The nanobody in this study covers a chemically mixed surface on enterobactin synthase component D from Gammaproteobacteria. Charged side chains lie along one part of it, polar residues along neighboring strands, and nonpolar ones on a group of helices.

The target sequence: MLETLFPDEVVFCKAEGWMWETPTLPEEEAFVEKAVSKRQREFRAGRHSSHQALHELLDTPLHSNGPIIVGDSRQPCWPEGVVGSISHSGDHCSAVVAHSRDMLSIGHDVEKNKAIAQNTYSIICTRNELNFININASAGIPLATIIFSAKESIHKTYSPINKHMLDFLDAEIELDITNKTFKAKILKPEPNPRYNIRVLNGKFAVDDGYIYTAICLRASDVF

The starting nanobody: QVQLVESGGGLVQAGGTLKLSCAASGSIVSIYLMAWYRQAPGKQRELVASIDDDDDIDYADSVKGRFTISKDNAENTLYLRMNSLKPEDTAVYYCKAEKSLFGIYYDYWGQGTQVTVSS

Co-folded model of the target and the binder:
Amino acid sequence: MLETLFPDEVVFCKAEGWMWETPTLPEEEAFVEKAVSKRQREFRAGRHSSHQALHELLDTPLHSNGPIIVGDSRQPCWPEGVVGSISHSGDHCSAVVAHSRDMLSIGHDVEKNKAIAQNTYSIICTRNELNFININASAGIPLATIIFSAKESIHKTYSPINKHMLDFLDAEIELDITNKTFKAKILKPEPNPRYNIRVLNGKFAVDDGYIYTAICLRASDVF
Amino acid sequence: QVQLVESGGGLVQAGGTLKLSCAASGSIVSIYLMAWYRQAPGKQRELVASIDDDDDIDYADSVKGRFTISKDNAENTLYLRMNSLKPEDTAVYYCKAEKSLFGIYYDYWGQGTQVTVSS
């Protein structure tokens, strides 16, 4: 399901069962040595799936691209010439990577297919988004959760290239339920951005267990 | 930008019961795990119990069968019911929230509440 949201230039890897349990590279394990078991397992799944995706993308031996460390902003640090994203929720973990020559930025997000708590709606959703959710209450999918996931993907796409943290209300999502796409309007962009981005377009998918959002931003999409 | 406030600590005799509460406020979206930790004088802070966003619960071996963690999502409150208290349970008890937002992990701690178990 999620892999269908990405063009051929993007390498997708879903974590296999062993990836959750097996320690990763020592330099990576250091970041989670004191974490609870759940965080350790999620981190391992993310790093193993990332190394597998890099192996395929770069046609290099597994793990030969060095450790994927946690940067100063707690982001995964990809090898030179690579952009990527890691996401996990429940029993799902996946990594996506692409050459930076093919993709300016990638963001993706996986969430459980259930409604998020209603007391968080005003923190996450604009007035227009709340109206949309109410009007489409019979859609049979968790629209607020899809909007939340879309905003996670927007942040992951925008922040690395403009070095600016967007909050939930700094963007507004327009969902197309029929075509399973979304348009994001950036309401409060970085004042002096490296890339002048006011709109991001993405895709979403829903299955029995999860919802998925993805944005694949090409340099040609910015100009 | 998550605030955690513990309450319910105090002095109790061995064998007694206490119920700790931790009220969460602020930017609480994307909290995926809440936990109780404790720190006795001269010791390192240790995990007591945790509950995640799937309601999966983990307990330290030393408290299994005696302590019960729970949460109230409507009130954004974490609880720890402590039964059959022992002098070894004497510690400052801390609430922790773990948040994952935009792929970034954040940890938030309360200021703690003292539990003293007298023999």
């Amino acid at each position: 399901m999620l892999e269908t949201l990405f063009p051929d230039e993007v390498v997708f890897c879903k974590a296999e069962g062993w990836m959750w349990e097996t320690p990763t590279l020592p330099e990576e394990e250091a970041f989670v040595e004191k974490a609870v078991s759940k965080r350790q397992r999620e981190f391992r799944a993310g790093r193993h799936s990332s190394h597998q995706a890099l192996h395929e993308l770069l046609d290099t031996p597994l793990h030969s691209n060095g450790p994927i460390i946690v940067g100063d902003s707690r982001q995964p640090c990809w090898p030179e010439g690579v952009v990527g994203s890691i996401s996990h929720s429940g029993d799902h973990c996946s990594a996506v990577v692409a050459h930076s020559r093919d993709m300016l930025s990638i963001g993706h997000d996986v969430e459980k297919n259930k409604a998020i708590a209603q007391n968080t709606y005003s923190i996450i959703c604009t007035r227009n988004e709340l109206n949309f959710i109410n009007i489409n209450a019979s859609a049979g999918i968790p629209l607020a959760t899809i909007i939340f996931s879309a905003k996670e993907s927007i942040h992951k796409t925008y922040s690395p290239i403009n070095k600016h943290m967007l909050d939930f209300l700094d963007a507004e999502i327009e969902l197309d339920i029929t075509n399973k796409t979304f348009k994001a309007k950036i309401l409060k962009p970085e004042p002096n951005p490296r890339y002048n981005i006011r709109v991001l377009n993405g895709k979403f998918a829903v299955d029995d267990g999860y919802i998925y959002t993805a944005i694949c931003l090409r340099a040609s999409d910015v100009f | 930008q998550v605030q955690l406030v513990e309450s319910g600590g105090g002095l109790v005799q061995a064998g007694g019961t206490l119920k700790l509460s931790c009220a969460a406020s602020g930017s609480i979206v994307s909290i995926y795990l809440m936990a109780w930790y404790r720190q006795a004088p001269g010791k390192q802070r240790e995990l007591v119990a945790s509950i995640d966003d799937d309601d999966d619960i983990d307990y330290a071996d030393s408290v299994k069968g005696r302590f019960t963690i729970s949460k109230d999502n409507a009130e954004n409150t974490l609880y720890l019911r402590m039964n059959s208290l022992k002098p070894e349970d004497t510690a400052v008890y801390y609430c922790k929230a773990e948040k994952s937002l935009f792929g970034i992990y954040y940890d938030y701690w309360g200021q703690g509440t003292q539990v003293t178990v007298s023999s």

Every structure and binding outcome here is computed, so treat each as a prediction rather than a measurement. Numbering runs sequentially along each chain, not by an antibody scheme. All mutations are in the binder, and each variant is built on the running best and compared with it.

## Positions 32 and 54

Y32 in CDR1 grazes the target's K38 and R39, while D54 in CDR2 forms a salt bridge with its K112. True or false: Y32R+D54W is predicted to favor binding over the starting design.

True, and both mutations carry forward. R32 forms a salt bridge with the target's E111. W54 lies against S89, G90, K112 and Y210 and hydrogen-bonds to S89, while the binder's L33 gains contact with K38. The pair plausibly wins by replacing one salt bridge with another while covering more surface.

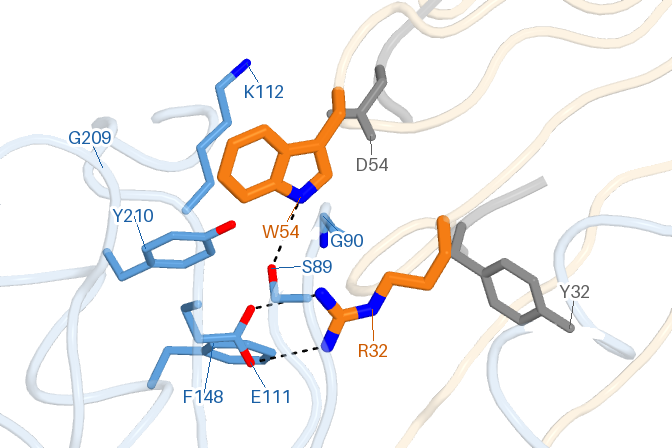
Y32R+D54W near the target's S89, E111, K112 and Y210, with old side chains gray, new ones orange and target residues blue. These views use one predicted model apiece and draw its polar contacts as dashes; the description keeps to bonds found in a majority of the models.

## Positions 100 and 102

In CDR3, S100 brushes the target's E152. F102 rests on E152, H155 and F168, with a backbone hydrogen bond to E152. What is the call on S100K+F102D: keep, cut or indifferent?

Cut; predicted binding is far worse, and no reliable pose emerges. Replacing a well-packed ring with a negative charge beside E152 is a likely problem, though the lysine may contribute.

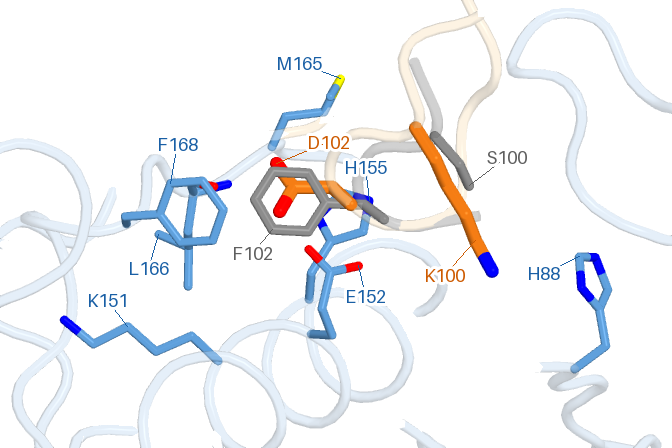
S100K+F102D with the target's H88, E152, H155 and F168.

## Positions 29, 103 and 105

V29 in CDR1 sits on the target's T120, I124 and F168. G103 skims R74, E152 and K156, and Y105 leans on R39 while hydrogen-bonding to E42 and H88. Is V29S+G103I+Y105W predicted to bind worse than the running best?

Yes, far worse, and the binder cannot be placed with confidence. Serine offers less nonpolar surface and the other two add bulk, so lost packing and crowding are both possible.

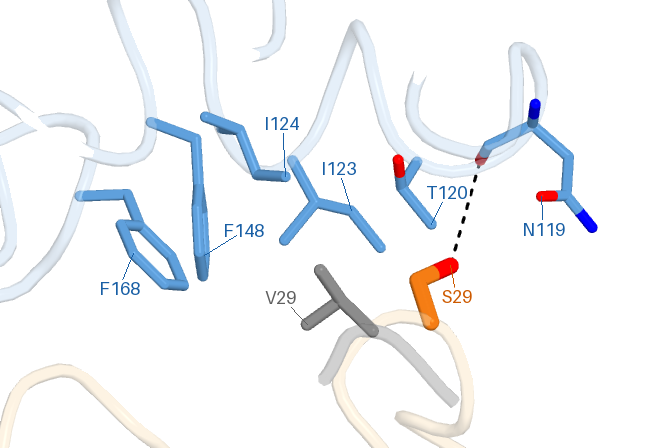
V29S with the target's T120, I123, I124 and F168.

## Positions 32, 54 and 105

R32 pairs with the target's E111, W54 covers the patch around G90, and Y105 hydrogen-bonds to E42 and H88. Would you expect R32Y+W54D+Y105F to improve, impair or maintain binding?

It likely impairs it. Y32 touches K38 and D54 recovers its K112 salt bridge, but the E111 pairing and tryptophan packing disappear. F105 contacts R39 and H88 and makes a backbone hydrogen bond to R74, yet has no hydroxyl for E42. Any of these losses could matter.

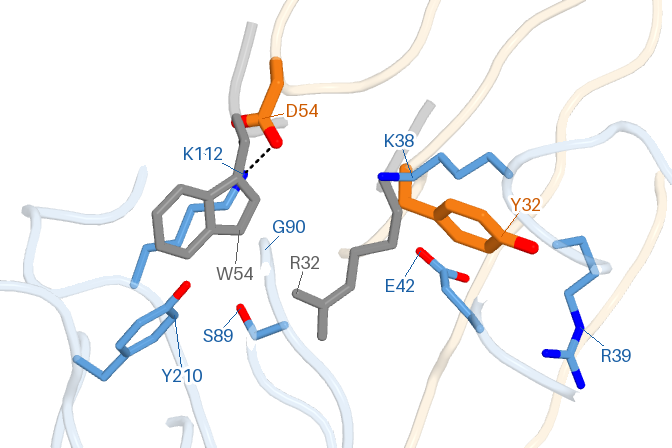
R32Y+W54D with the target's K38, S89, K112 and Y210.

## Positions 52 and 102

D52 forms a salt bridge with the target's K38, and F102 nestles against E152, H155 and F168. Does D52G+F102L enhance predicted binding?

No, it reduces it sharply, leaving no trustworthy pose. A charge pair and an aromatic ring go at once, so neither can take the blame alone.

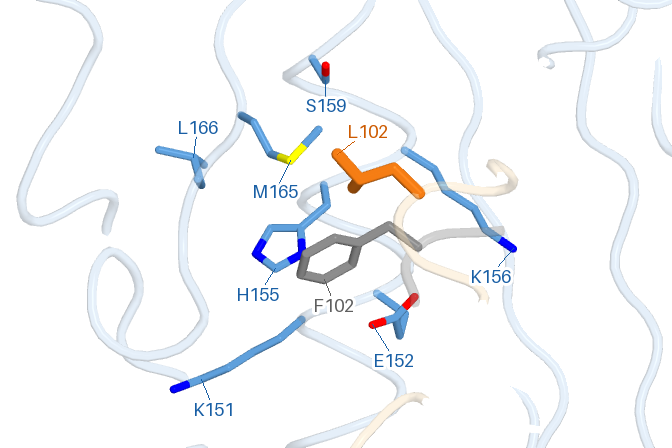
F102L with the target's E152, H155, K156 and M165.

## Positions 29 and 104

V29 contacts the target's T120, I124 and F168, and I104 lies against R74. True or false: V29T+I104S would favor binding in the model.

False; it would disfavor it. T29 touches T120 and I123 but misses I124 and F168, and L33 leaves K38. S104 still meets R74, which gains contacts from the binder's Y105 and Y106. A more polar residue at 29 may suit the oily patch poorly, although the serine could also cost something.

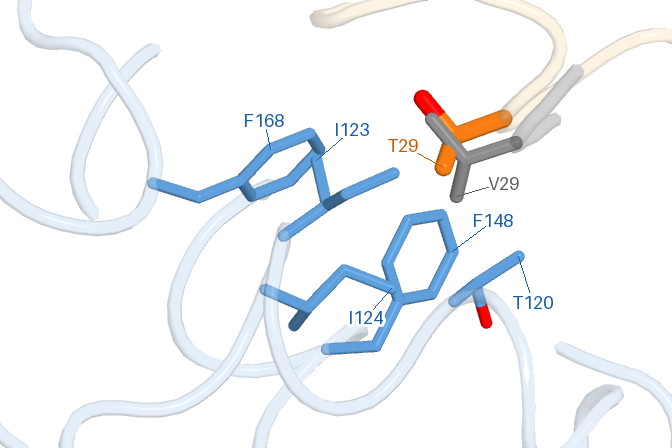
V29T with the target's T120, I123, I124 and F168.

## Positions 30 and 105

S30 lightly touches the target's F148, E152 and F168, while Y105 bonds to E42 and H88. Should we keep S30W+Y105F, cut it or shrug?

Cut; predicted binding worsens. W30 reaches I124, F148 and F168, but V29 loses I124, suggesting the neighbors compete for space. F105 packs against R39 and H88 without the hydrogen bonds. The L33 contact with K38 and the D107 salt bridge with R39 also vanish.

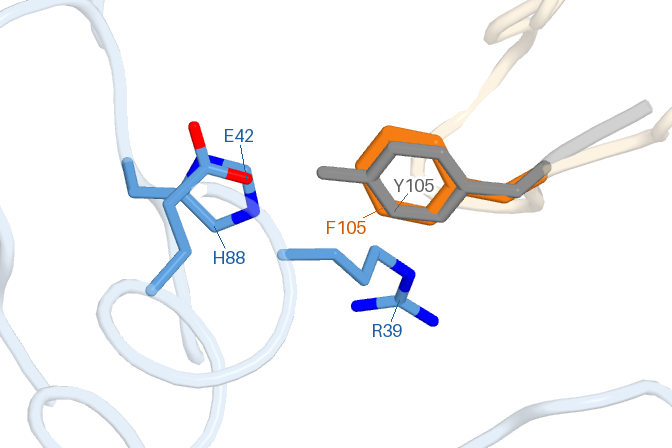
Y105F with the target's R39, E42 and H88.

## Positions 55 and 105

D55 only just reaches the target's K112, and Y105 spans R39, E42 and H88. Is D55W+Y105L a weaker predicted binder than the running best?

Yes, weaker. W55 finds no stable contact. L105 keeps R39 and makes a backbone hydrogen bond to R74, but loses E42 and H88, and D107 lets go of R39. Every variant replacing Y105 has fallen behind, hinting that tyrosine fits this polar spot, though it never changes alone.

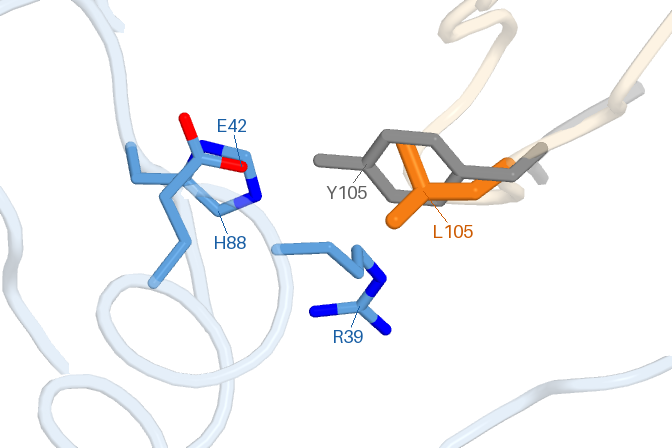
Y105L with the target's R39, E42 and H88.

## Positions 29, 99 and 102

V29 and F102 both touch the target's F168, with V29 also on T120 and I124, and F102 on E152 and H155. K99 has no lasting contact. Is V29M+K99Q+F102Y expected to improve, impair or maintain binding?

It likely improves it, and becomes the running best. M29 adds I123 and F148 to valine's contacts, Y102 adds M165, and Q99 stays unengaged. The binder's S30 and L101 settle on F148, and R32 hydrogen-bonds to the H88 backbone, though L101 leaves F168 and W54 loses its S89 bond. Fuller coverage of the nonpolar patch is a reasonable explanation, with the credit undivided.

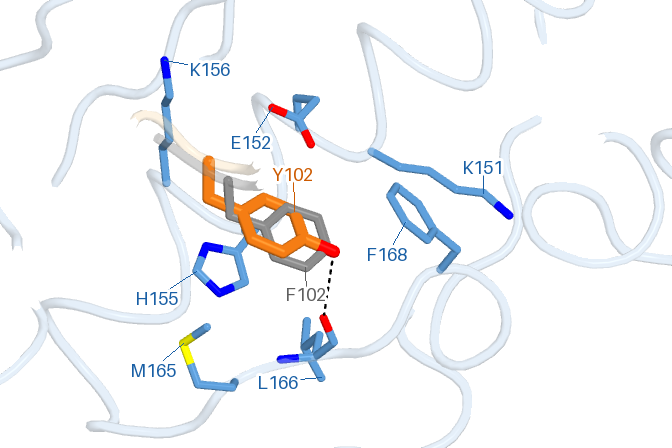
F102Y with the target's E152, H155, M165 and F168.

## Position 107

D107 forms a salt bridge with the target's R39. Does D107S enhance binding in the prediction?

No, binding is about the same, and the running best keeps D107. Serine makes no persistent contact. The bridge may be dispensable because the binder's E98 also pairs with R39.

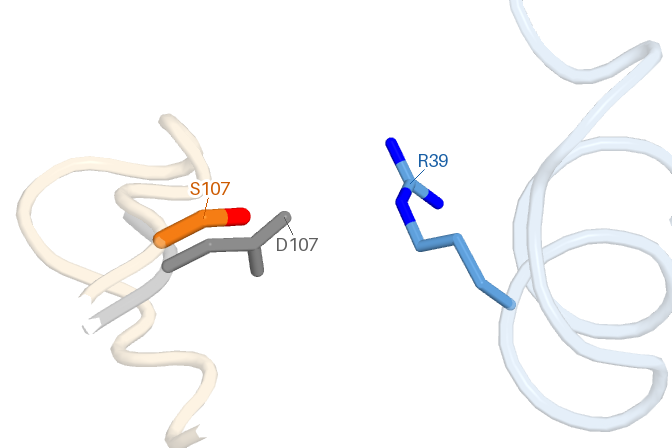
D107S with the target's R39.

## Positions 54 and 101

W54 covers the target's S89, G90, K112 and Y210, and L101 rests on F148. True or false: W54F+L101Q is predicted to favor binding.

False; it would strongly disfavor it. F54 keeps the same partners, but Q101 leaves F148 and merely grazes E152 and F168. S30 also loses F148, Y102 loses F168, and R32 loses its H88 bond. That pattern casts suspicion on the polar glutamine without clearing the smaller ring.

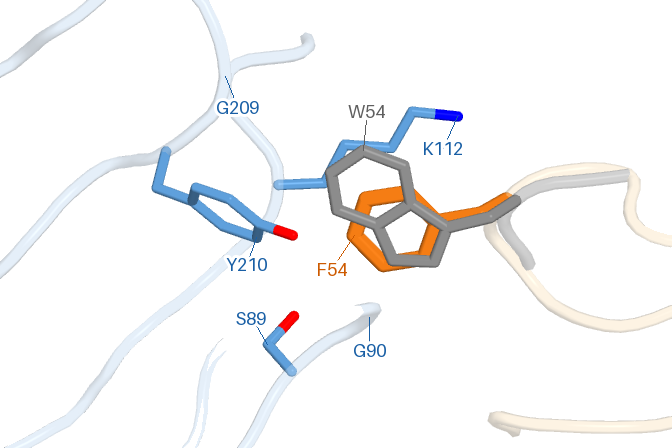
W54F with the target's S89, G90, K112 and Y210.

## Position 102

Y102 lies against the target's E152, H155, M165 and F168. Is Y102L one to keep, cut or treat with indifference?

Cut; modelled binding worsens. L102 still touches E152, H155 and F168, swaps M165 for D167, and makes backbone hydrogen bonds to E152 and H155. Other contacts appear, including I104 on M165, but M29 loses F148 and F168, and S30 loses F148. The ring may help seat CDR1 on the nonpolar patch.

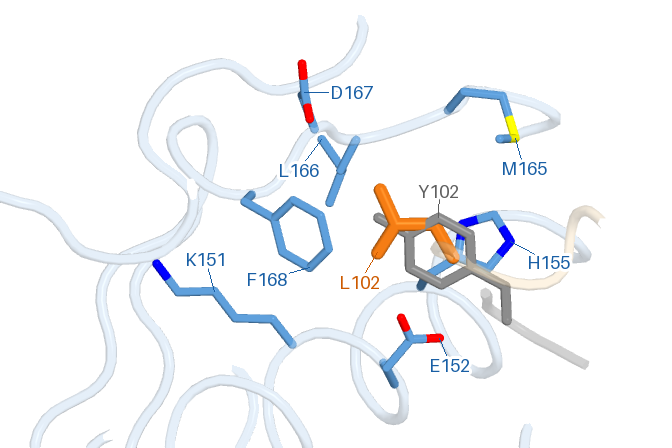
Y102L with the target's E152, H155, M165, D167 and F168.

## Position 101

L101 sits on the target's F148. Does L101Y come out worse at predicted binding than the running best?

Yes, much worse. Y101 abandons F148 and only skims E152. W54 regains its S89 bond, but S30 loses F148, R32 loses H88, and D107 loses R39. Together with the glutamine variant, this suggests the site needs a compact, wholly nonpolar side chain.

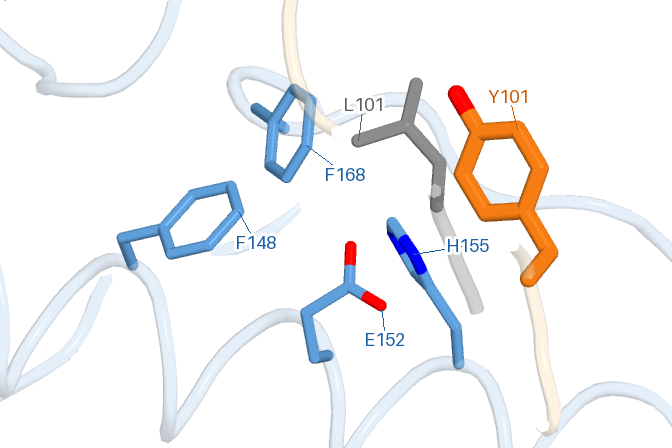
L101Y with the target's F148, E152, H155 and F168.

## Position 100

S100 makes only glancing contact with the target's E152. Would S100L be expected to improve, impair or maintain binding?

It likely improves it, and the mutation stays. L100 just brushes H88 and E152, while Y105 loses its hydrogen bond to H88. The contacts do not explain the gain.

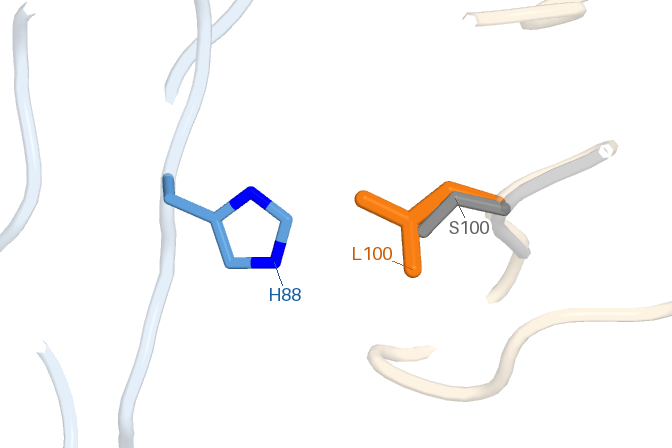
S100L with the target's H88.

## The overall best

The best design carries V29M+Y32R+D54W+K99Q+S100L+F102Y. It has a confidently modelled interface and is predicted to bind far better than the start.

Its sequence: QVQLVESGGGLVQAGGTLKLSCAASGSIMSIRLMAWYRQAPGKQRELVASIDDWDDIDYADSVKGRFTISKDNAENTLYLRMNSLKPEDTAVYYCKAEQLLYGIYYDYWGQGTQVTVSS

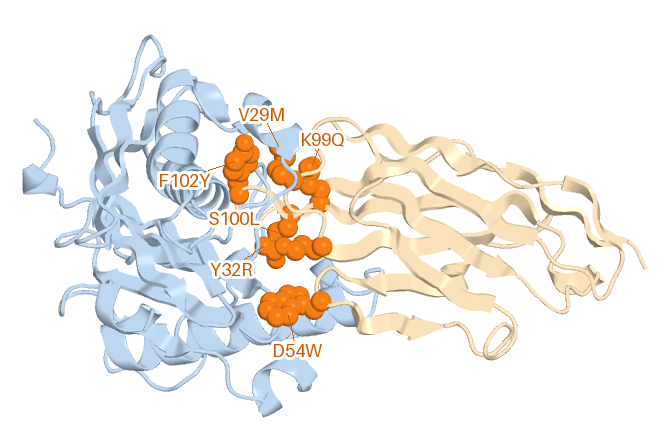
The final complex, with the target pale blue, the binder pale orange and side chains that differ from the start as orange spheres.

## What this target wants

The predictions favor nonpolar coverage of the target's I123, I124, F148 and F168, supplied here by methionine at binder position 29 and leucine at 101. They favor an aromatic ring at 102 against H155 and M165, and leucine over serine at 100. The evidence is cleanest for these three CDR3 positions, each changed alone.

Around that patch, the favored design pairs R32 with the target's E111, D52 with K38, and E98 with R39. It lays W54 across G90, K112 and Y210, and offers Y105's hydroxyl to E42. The D107 salt bridge appears optional.

Avoid tyrosine at 101 and leucine in place of the ring at 102. On evidence from combined mutations, also be wary of polar residues at 29 and 101, aspartate at 102, tryptophan at 30, and giving up D52 or Y105.